Computational notebook: a minibinder against a DsbA family protein from Fructilactobacillus

Target, a DsbA family protein (possibly one domain of it): MFEVYLFVNPACLKCLNSEREVTKVTEKLNCKVCLRFIPFISLGSINEANLLHIDSYQMTIDYKAALYQGGKKGRQFLQLIQELTLVKKRNYNDELAYHAALAVNLDLDMFKEDRLSSMVKENVSSDQKLVQEMGITNHDSLVMFDCNSSEHGVLVEKINNSQLKELFSDVINRNSFYNLKKLPNLRVL
Starting binder, 88 residues: DLKELMEEFFELFEKSSDPSEKFEIFQLIVDIIKKYANFSLRRRLRLNDMFEDFQRSLRRKRPDPNLIDKVMDLRDDFFDYFFRRPRR

Here is the predicted structure of the unmutated complex.
């Protein structure tokens, strides 16, 4: 079993591409994978997104609310609102959030309640503390652990699709990640 | 002492039959671990995952059948890592 964490800025198109690629490649693995997307947002990144009319903070809140209804549904919700705002160039607002919630089969009343809750705000804050504790300084960073190895994980910062394919191709062929040390932006955890 | 306090909290968690009460006790456990334990990055990620899974279980009113086992694994990790019990 592998544990895979992708640190994402909801306002980043490159992160959407990485999210899609990680989802695709992990579905091809012949072993169990725990996949989570962890929001990476800062005041500077929120302000920069707002200048582009992208409410990355509210997108993050709504993603964490969607996760209460399932990890897969939450990830599908995030990718859909990113597609609509970053690719289709729609403004993120309540109508778009509710459309996306229904499209991924969320309970809309529950979603409306949860997105206003203090629990979701606390979860977003906790994610940012976790990011700081891990020394993650860039979005689009990937952390991976092999659960059969008790020693170490790997961190790959600013990962691209070519590196994702190479990383998981080695995992598929060898069921191990220690042979991946050749990536220049890889750090052992 | 911290060891005795944590043993009591894990015992109270195990004995509680109310899911909301279990979560409150788990929050206390997590707060103490975050304040005093120097957990590895993997253990910090797993702790965050367990916390969110617990919240999801409560919110959906769907029990996590492995929750007790996961918390007992955390107990073992905490005492082994922080207090260094011999294995042999």
């Amino acid at each position: 079993m592998f544990e895979v964490y992708l640190f994402v800025n909801p306002a980043c198109l490159k992160c959407l591409n990485s999210e899609r690629e990680v989802t695709k490649v992990t579905e091809k693995l012949n072993c169990k994978v725990c996949l989570r997307f962890i929001p990476f947002i800062s005041l500077g990144s929120i302000n920069e997104a707002n200048l582009l009319h992208i409410d990355s903070y509210q997108m993050t809140i709504d993603y964490k609310a969607a996760l209460y209804q399932g990890g897969k549904k939450g990830r599908q919700f995030l990718q859909l609102i990113q597609e609509l705002t970053l690719v289709k160039k729609r403004n993120y607002n309540d109508e778009l959030a509710y459309h996306a919630a229904l499209a991924v089969n969320l309970d809309l009343d529950m979603f409306k309640e949860d997105r206003l809750s203090s629990m979701v705000k606390e979860n977003v804050s906790s994610d940012q503390k976790l990011v700081q504790e891990m020394g993650i300084t860039n979005h689009d960073s990937l952390v991976m652990f092999d659960c059969n190895s008790s020693e170490h994980g790997v961190l790959v910062e600013k990962i691209n699709n070519s590196q994702l394919k190479e990383l998981f191709s080695d995992v598929i062929n060898r069921n191990s990640f220690y042979n991946l040390k050749k990536l220049p932006n890889l750090r052992v955890l | 002492d911290l060891k005795e306090l944590m043993e009591e909290f894990f015992e109270l968690f195990e004995k509680s039959s109310d899911p909301s009460e279990k979560f409150e006790i788990f929050q206390l456990i997590v707060d103490i671990i975050k304040k005093y334990a120097n957990f590895s990055l993997r253990r910090r990620l797993r702790l965050n995952d367990m916390f969110e899974d617990f919240q999801r279980s409560l919110r959906r009113k769907r029990p996590d059948p492995n929750l007790i086992d996961k918390v007992m694994d955390l107990r073992d990790d905490f005492f082994d890592y922080f207090f260094r019990r011999p294995r042999r």

Every structure and every outcome below was computed, and no binding was measured in an assay.

Trial 1. The mutations were Arg56Val/Arg60His, both on the binder's third helix. Arg56 had hydrogen-bonded to the backbone of target Leu67 and packed on Tyr68, with target Arg36, a like charge, nearby. Arg60 had packed on Tyr68 and Gln69. According to the structural model, Arg56Val/Arg60His decreased binding to the target, and the starting design remained the running best. Val56 kept only the packing on Tyr68, while His60 hydrogen-bonded to the backbone of Tyr68 and packed on Tyr68 and Met110. A likely factor was that valine, being nonpolar, could not replace the lost hydrogen bond to Leu67.

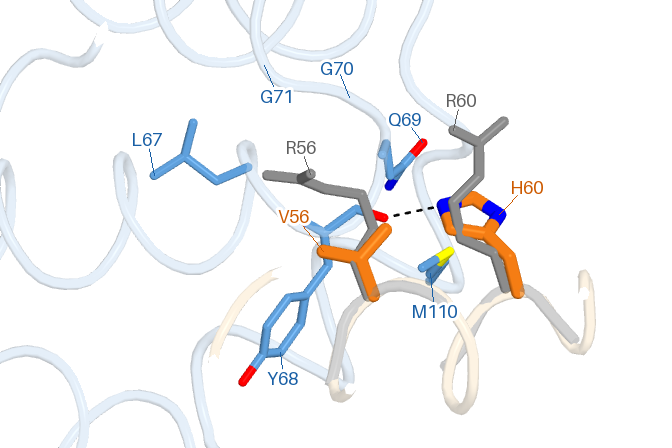
Close-up of Arg56Val/Arg60His, with the old side chains in gray, the new ones in orange and target residues, including Leu67, Tyr68 and Met110, in blue. These views use one predicted model apiece and draw its polar contacts as dashes; the text goes by what most predictions agree on, which may be fewer bonds.

Trial 2. The mutations were Arg42Leu/Arg56Gln, again on helix 3. Arg42 had formed a salt bridge with target Glu3, packed on Phe145 and hydrogen-bonded to the backbone of Ser149; Arg56 had the contacts described in trial 1. Arg42Leu/Arg56Gln vs. the running best (predicted binding): a large advantage to the running best, which was kept. Leu42 packed on Phe145 and Ser150, and Gln56 only on Tyr68. Elsewhere, Arg60 lost its packing on Tyr68, and binder Asp49 came close to Glu3, a like charge. Leucine cannot pair with an acid, so the lost Glu3 salt bridge probably contributed, though the two mutations were not separated.

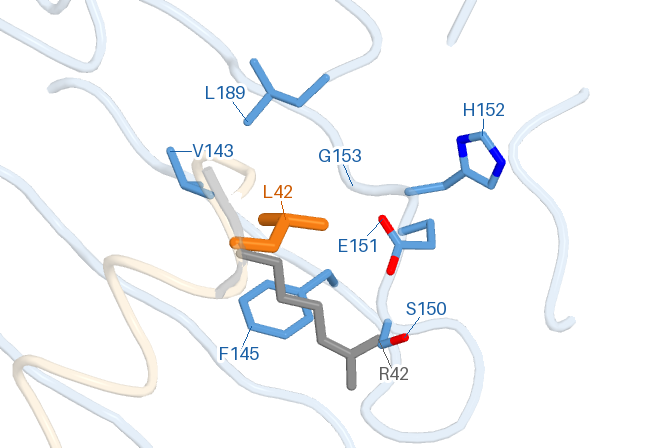
Close-up of Arg42Leu beside target residues Phe145, Ser150 and Glu151.

Trial 3. The mutations were Leu41Glu/Arg46Ser. Leu41, on helix 3, had packed on target Met134, and Arg46 had made only marginal contact with Glu3 and Tyr5. With Leu41Glu/Arg46Ser, the binder was expected to bind far less tightly, and the running best stood. The model could not place either new side chain reliably, so there were no new contacts to read. A charged glutamate is a poor match for the nonpolar side chain of Met134, which may explain part of the loss.

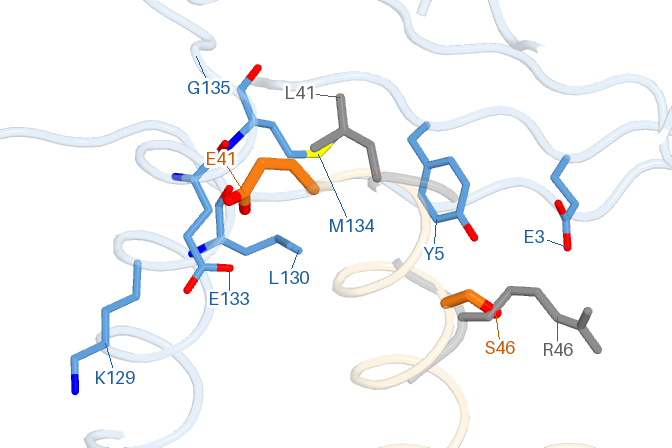
Close-up of Leu41Glu/Arg46Ser, with the variant laid onto the earlier design's pose, near target Glu3, Tyr5 and Met134.

Trial 4. The single mutation was Glu52Asp, on helix 3. Glu52 had formed a salt bridge with target Lys64 while lying close to Asp127, a like charge. The predicted outcome of Glu52Asp for engagement of the target was a loss, and the running best was unchanged. Asp52 kept both the salt bridge and the unfavorable neighbor, and binder Lys34 even gained a hydrogen bond to Ser126. The listed contacts therefore do not explain the loss; the shorter acid may simply have suited the site less well.

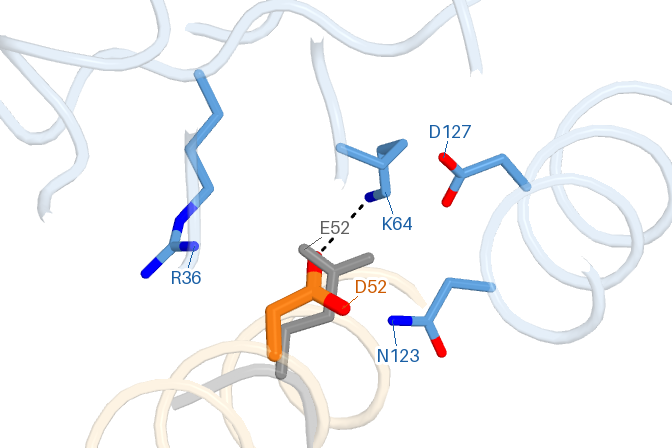
Close-up of Glu52Asp with target Arg36, Lys64, Asn123 and Asp127.

Trial 5. The mutations were Asp49Tyr/Phe51Met. Asp49, on helix 3, had formed a salt bridge with target Arg36, hydrogen-bonded to Tyr5 and packed on both. Phe51 had only grazed Asn123. For Asp49Tyr/Phe51Met, the model expected binding to hold at about the same level, so neither mutation was carried forward. Tyr49 packed on Tyr5, Arg36, Ile38 and Leu130 and hydrogen-bonded to Asp127, while Met51 had no steady contact. Binder Asn48 and Gln55 gained hydrogen bonds to Ser126 and Tyr68. The broader packing of the aromatic ring may have offset the lost salt bridge.

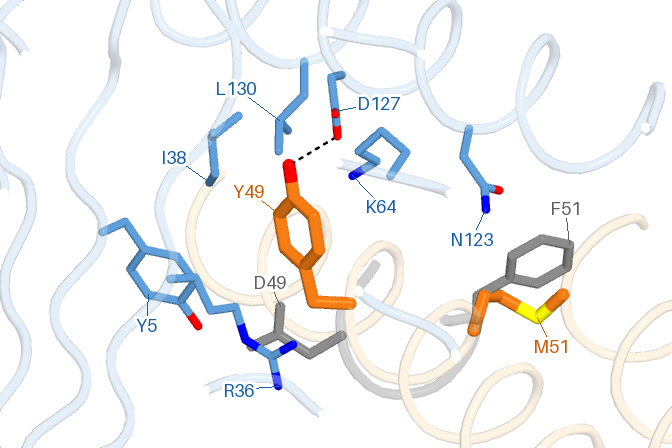
Close-up of Asp49Tyr/Phe51Met with target Tyr5, Arg36, Ile38, Asp127 and Leu130 among the residues drawn.

Trial 6. The mutation was Leu41Pro, at the helix 3 position that packed on target Met134. Leu41Pro likely left complex formation essentially unaffected in the model, and the running best was retained. Pro41 still packed on Met134, and binder Arg44 now packed on Glu133. Proline is also nonpolar, which probably let it stand in for leucine here.

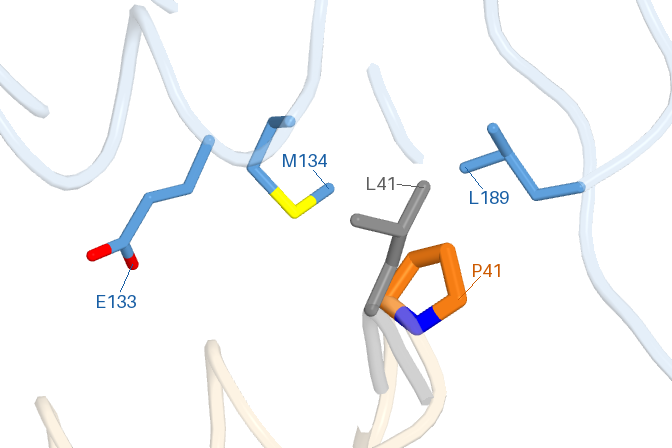
Close-up of Leu41Pro with target Glu133, Met134 and Leu189.

Trial 7. The mutation was Leu45Ile, on helix 3. Leu45 had packed on target Tyr5, Leu130, Met134 and Phe145. According to the structural model, Leu45Ile greatly decreased binding to the target, and the running best stayed in place. Ile45 packed on the same four residues; the only listed loss was the packing of binder Asp49 on Tyr5. So small a change in contacts hardly accounts for so large a drop, although isoleucine's different branching may have fitted the pocket less well.

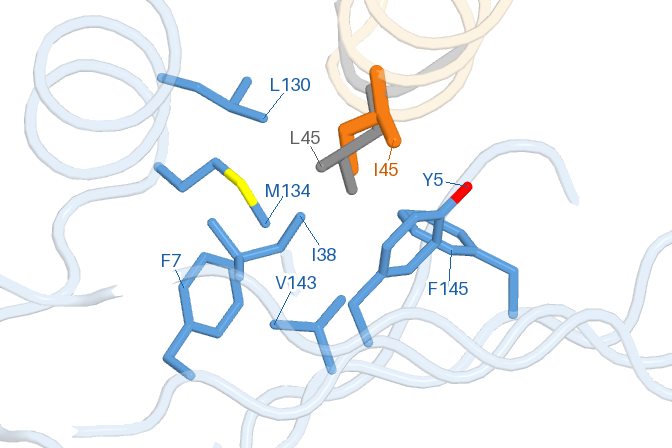
Close-up of Leu45Ile among target Tyr5, Leu130, Met134 and Phe145.

Trial 8. The mutation was Val30Arg, on helix 2, where Val30 had no steady contact with the target. Val30Arg vs. the running best (predicted binding): advantage to the variant, which became the new running best and carried Arg30 forward. Arg30 made no steady target contact either, so the interface offers no explanation, and any benefit was presumably indirect.

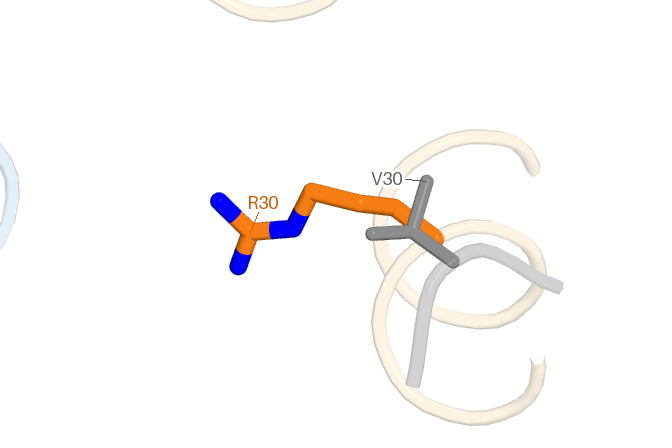
Close-up of Val30Arg, where no target residue is close enough to be drawn.

Trial 9. The mutations were Gln27Val/Asn48Arg. Gln27, on helix 2, had no steady target contact, and Asn48, on helix 3, had packed on Leu130. With Gln27Val/Asn48Arg, the binder was expected to bind more tightly; both mutations were carried forward in a new running best. Val27 still touched nothing steadily. Arg48 formed a salt bridge with target Asp127 and packed on Ile38 and Leu130, despite lying near the like charges of Arg36 and Lys64. Binder Glu52 was no longer close to Asp127. The new salt bridge is a plausible source of the gain, but Gln27Val was not tested apart.

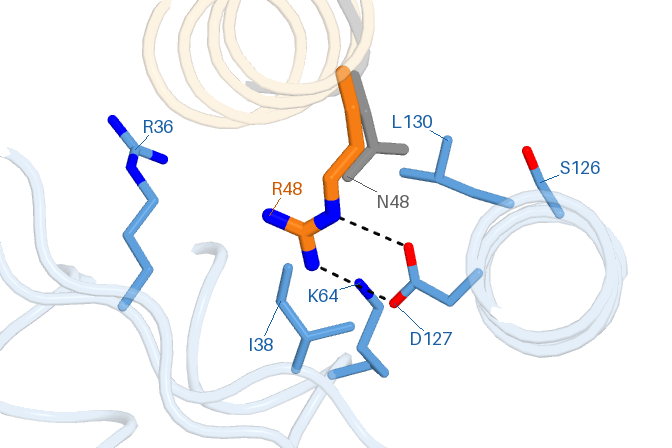
Close-up of Asn48Arg with target Arg36, Ile38, Lys64, Asp127 and Leu130 among the residues drawn.

Trial 10. The mutation was Arg56Gln, now tried alone. In the running best, Arg56 hydrogen-bonded to the backbone of target Leu67 and packed on Tyr68 and Gly70, with Arg36 close by. The predicted outcome of Arg56Gln for engagement of the target was no clear change, and Arg56 was kept. Gln56 retained the hydrogen bond and both packing contacts. A neutral polar side chain seems to have sufficed here, provided it kept that bond.

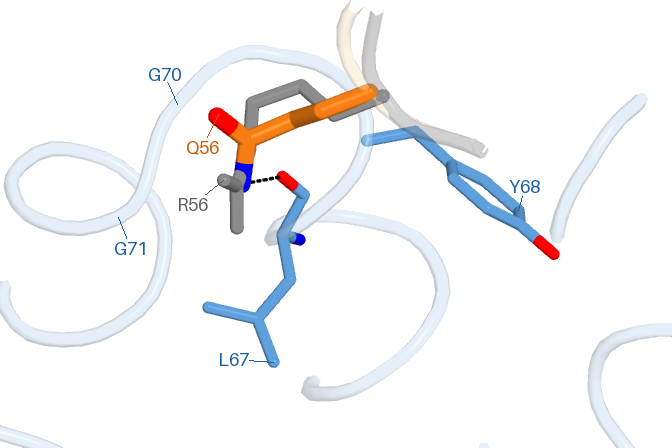
Close-up of Arg56Gln with target Leu67, Tyr68, Gly70 and Gly71.

Trial 11. The mutations were Arg44Phe/Glu52Gln, both on helix 3. Arg44 had formed a salt bridge with target Glu133, and Glu52 had bridged Arg36 and Lys64. For Arg44Phe/Glu52Gln, the model expected binding to fall sharply, and the running best remained. Phe44 made only slight contact with Leu130, and Gln52 hydrogen-bonded to Asp127. Both replacements are uncharged, so the loss of salt bridges at two positions probably mattered, in shares this trial could not assign.

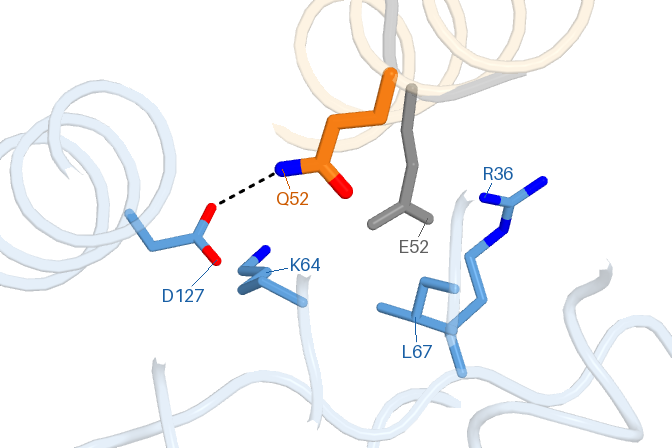
Close-up of Glu52Gln with target Arg36, Lys64, Leu67 and Asp127.

Trial 12. The mutation was Arg44Phe by itself, removing the same salt bridge with target Glu133. Arg44Phe likely disfavored complex formation in the model, and Arg44 was retained. Phe44 again had only a slight contact with Leu130. An aromatic ring cannot replace a charge pair with Glu133, which fits the loss. The drop was plain rather than large, which hints that Glu52Gln added to the previous one.

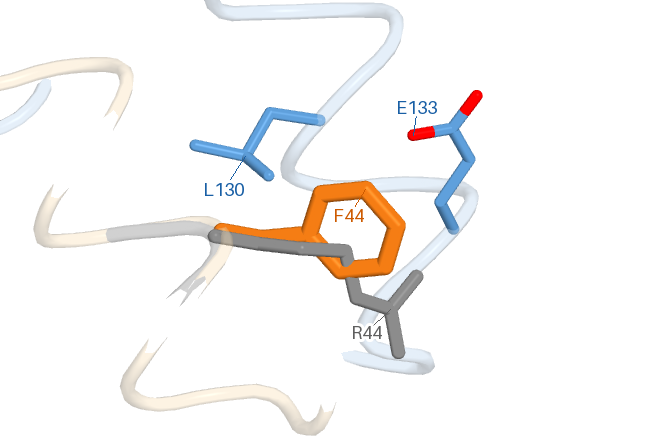
Close-up of Arg44Phe with target Leu130 and Glu133.

Trial 13. The mutations were Leu41Pro/Arg42Leu. Leu41 had packed on target Met134; Arg42 had formed a salt bridge with Glu3 and packed on Phe145 and Cys147. According to the structural model, Leu41Pro/Arg42Leu decreased binding to the target by a large margin, and the running best was kept. Pro41 still packed on Met134, and Leu42 on Phe145 alone. Nearby, Leu45 exchanged Phe145 for Leu130 and Val143, Arg46 packed on Phe145, Arg43 lost a salt bridge with Glu151, and Arg48 moved away from Arg36. Loss of the charge pair with Glu3 is the likelier cause, since Leu41Pro alone had been neutral in an earlier background.

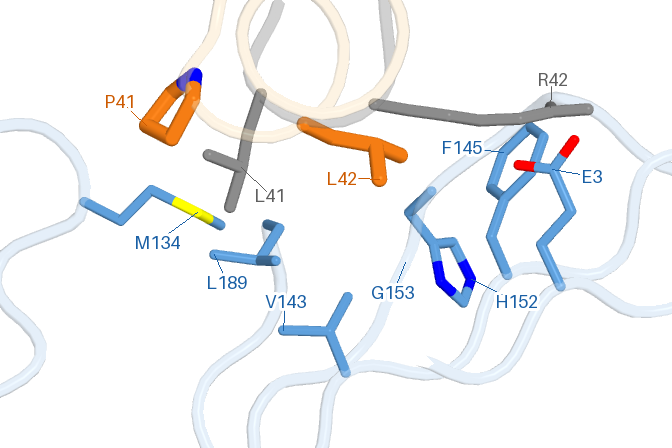
Close-up of Leu41Pro/Arg42Leu with target Glu3, Met134, Val143 and Phe145 among the residues drawn.

Trial 14. The mutation was Gln55Glu, on helix 3. Gln55 had packed on target Tyr68 and Met119 and hydrogen-bonded to Asn123. Gln55Glu vs. the running best (predicted binding): a large advantage to the running best, which stood. Glu55 kept Met119 and the Asn123 hydrogen bond but lost Tyr68, and the whole binder shifted. Arg46 lost its salt bridge with Glu3, Arg48 left Ile38 and Arg36 and hydrogen-bonded to Ser126, Leu45 packed on Leu130, and Glu52 came close to Asp127. The added negative charge apparently suited this site poorly.

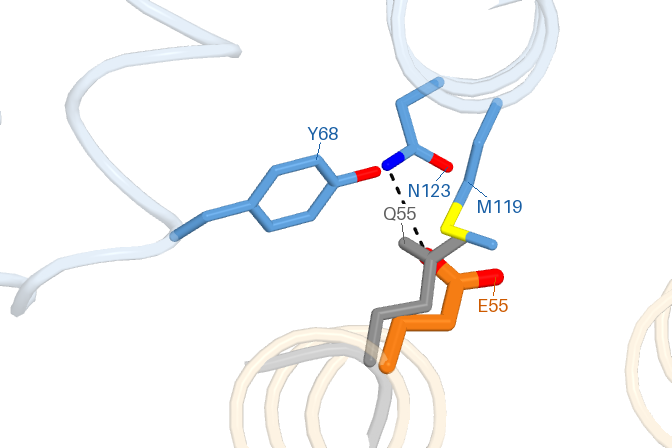
Close-up of Gln55Glu with target Tyr68, Met119 and Asn123.

Trial 15. The mutations were Arg42Ala/Arg46His. Both arginines had formed salt bridges with target Glu3, and Arg42 had also packed on Phe145 and Cys147. With Arg42Ala/Arg46His, the binder was expected to bind far less tightly, and the running best was unchanged. Ala42 packed on Phe145 and Glu151, while His46 hydrogen-bonded to Glu3 and packed on it. Leu41 gained Phe145, Leu45 gained Leu130, and Arg48 exchanged Ile38 and Arg36 for a hydrogen bond to Ser126. Glu52 lost its salt bridge with Arg36. Weaker charge pairing with Glu3 probably contributed, but the two mutations cannot be told apart.

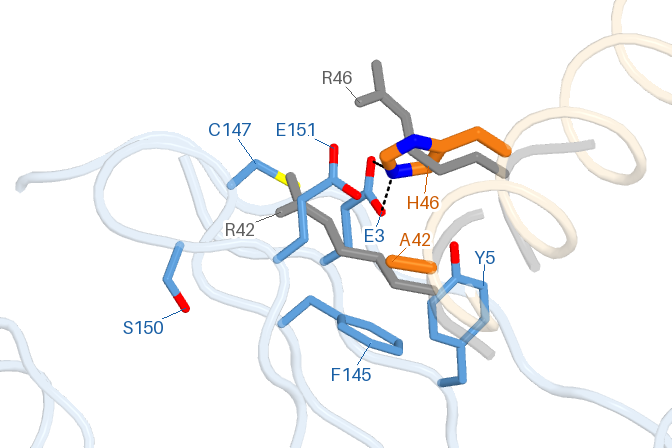
Close-up of Arg42Ala/Arg46His with target Glu3, Phe145, Cys147 and Glu151 among the residues drawn.

The overall best was the design from trial 9, which differed from the start by Gln27Val, Val30Arg and Asn48Arg and was predicted to bind much more strongly than it.

Final binder: DLKELMEEFFELFEKSSDPSEKFEIFVLIRDIIKKYANFSLRRRLRLRDMFEDFQRSLRRKRPDPNLIDKVMDLRDDFFDYFFRRPRR

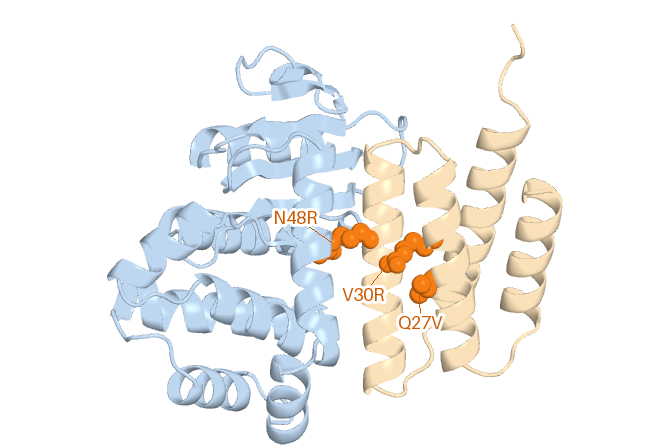
The whole final complex, with the target in pale blue, the binder in pale orange and the side chains that differ from the start as orange spheres.

What this target wants, as far as the predictions go, is a third helix that combines charge pairing with a small nonpolar core. At its center, the predictions favored leucine at position 45, against Tyr5, Met134 and Phe145; even isoleucine cost much. Position 41 should stay nonpolar to meet Met134: proline was tolerated when alone, while glutamate appeared only in a pair that lost heavily.

Around that core, the predictions favored arginine at 44 for Glu133, and probably at 42 for Glu3, since each replacement at 42 lost badly, though always alongside another mutation. Arginine at 48, facing Asp127, came with a gain shared with Gln27Val. Position 52 favored glutamate, near Arg36 and Lys64: aspartate was worse, and glutamine was tried only beside Arg44Phe.

Position 55 called for a neutral polar side chain such as glutamine, not an acid. Position 56 accepted arginine or glutamine, best with the hydrogen bond to the Leu67 backbone intact. Position 49 seemed flexible, as tyrosine matched aspartate when paired with Phe51Met. The things to avoid are uncharged side chains opposite the target's acids and acids where the binder needs a nonpolar or neutral residue. Val30Arg is a reminder that a predicted gain can also come from outside the interface, for reasons the contacts do not show.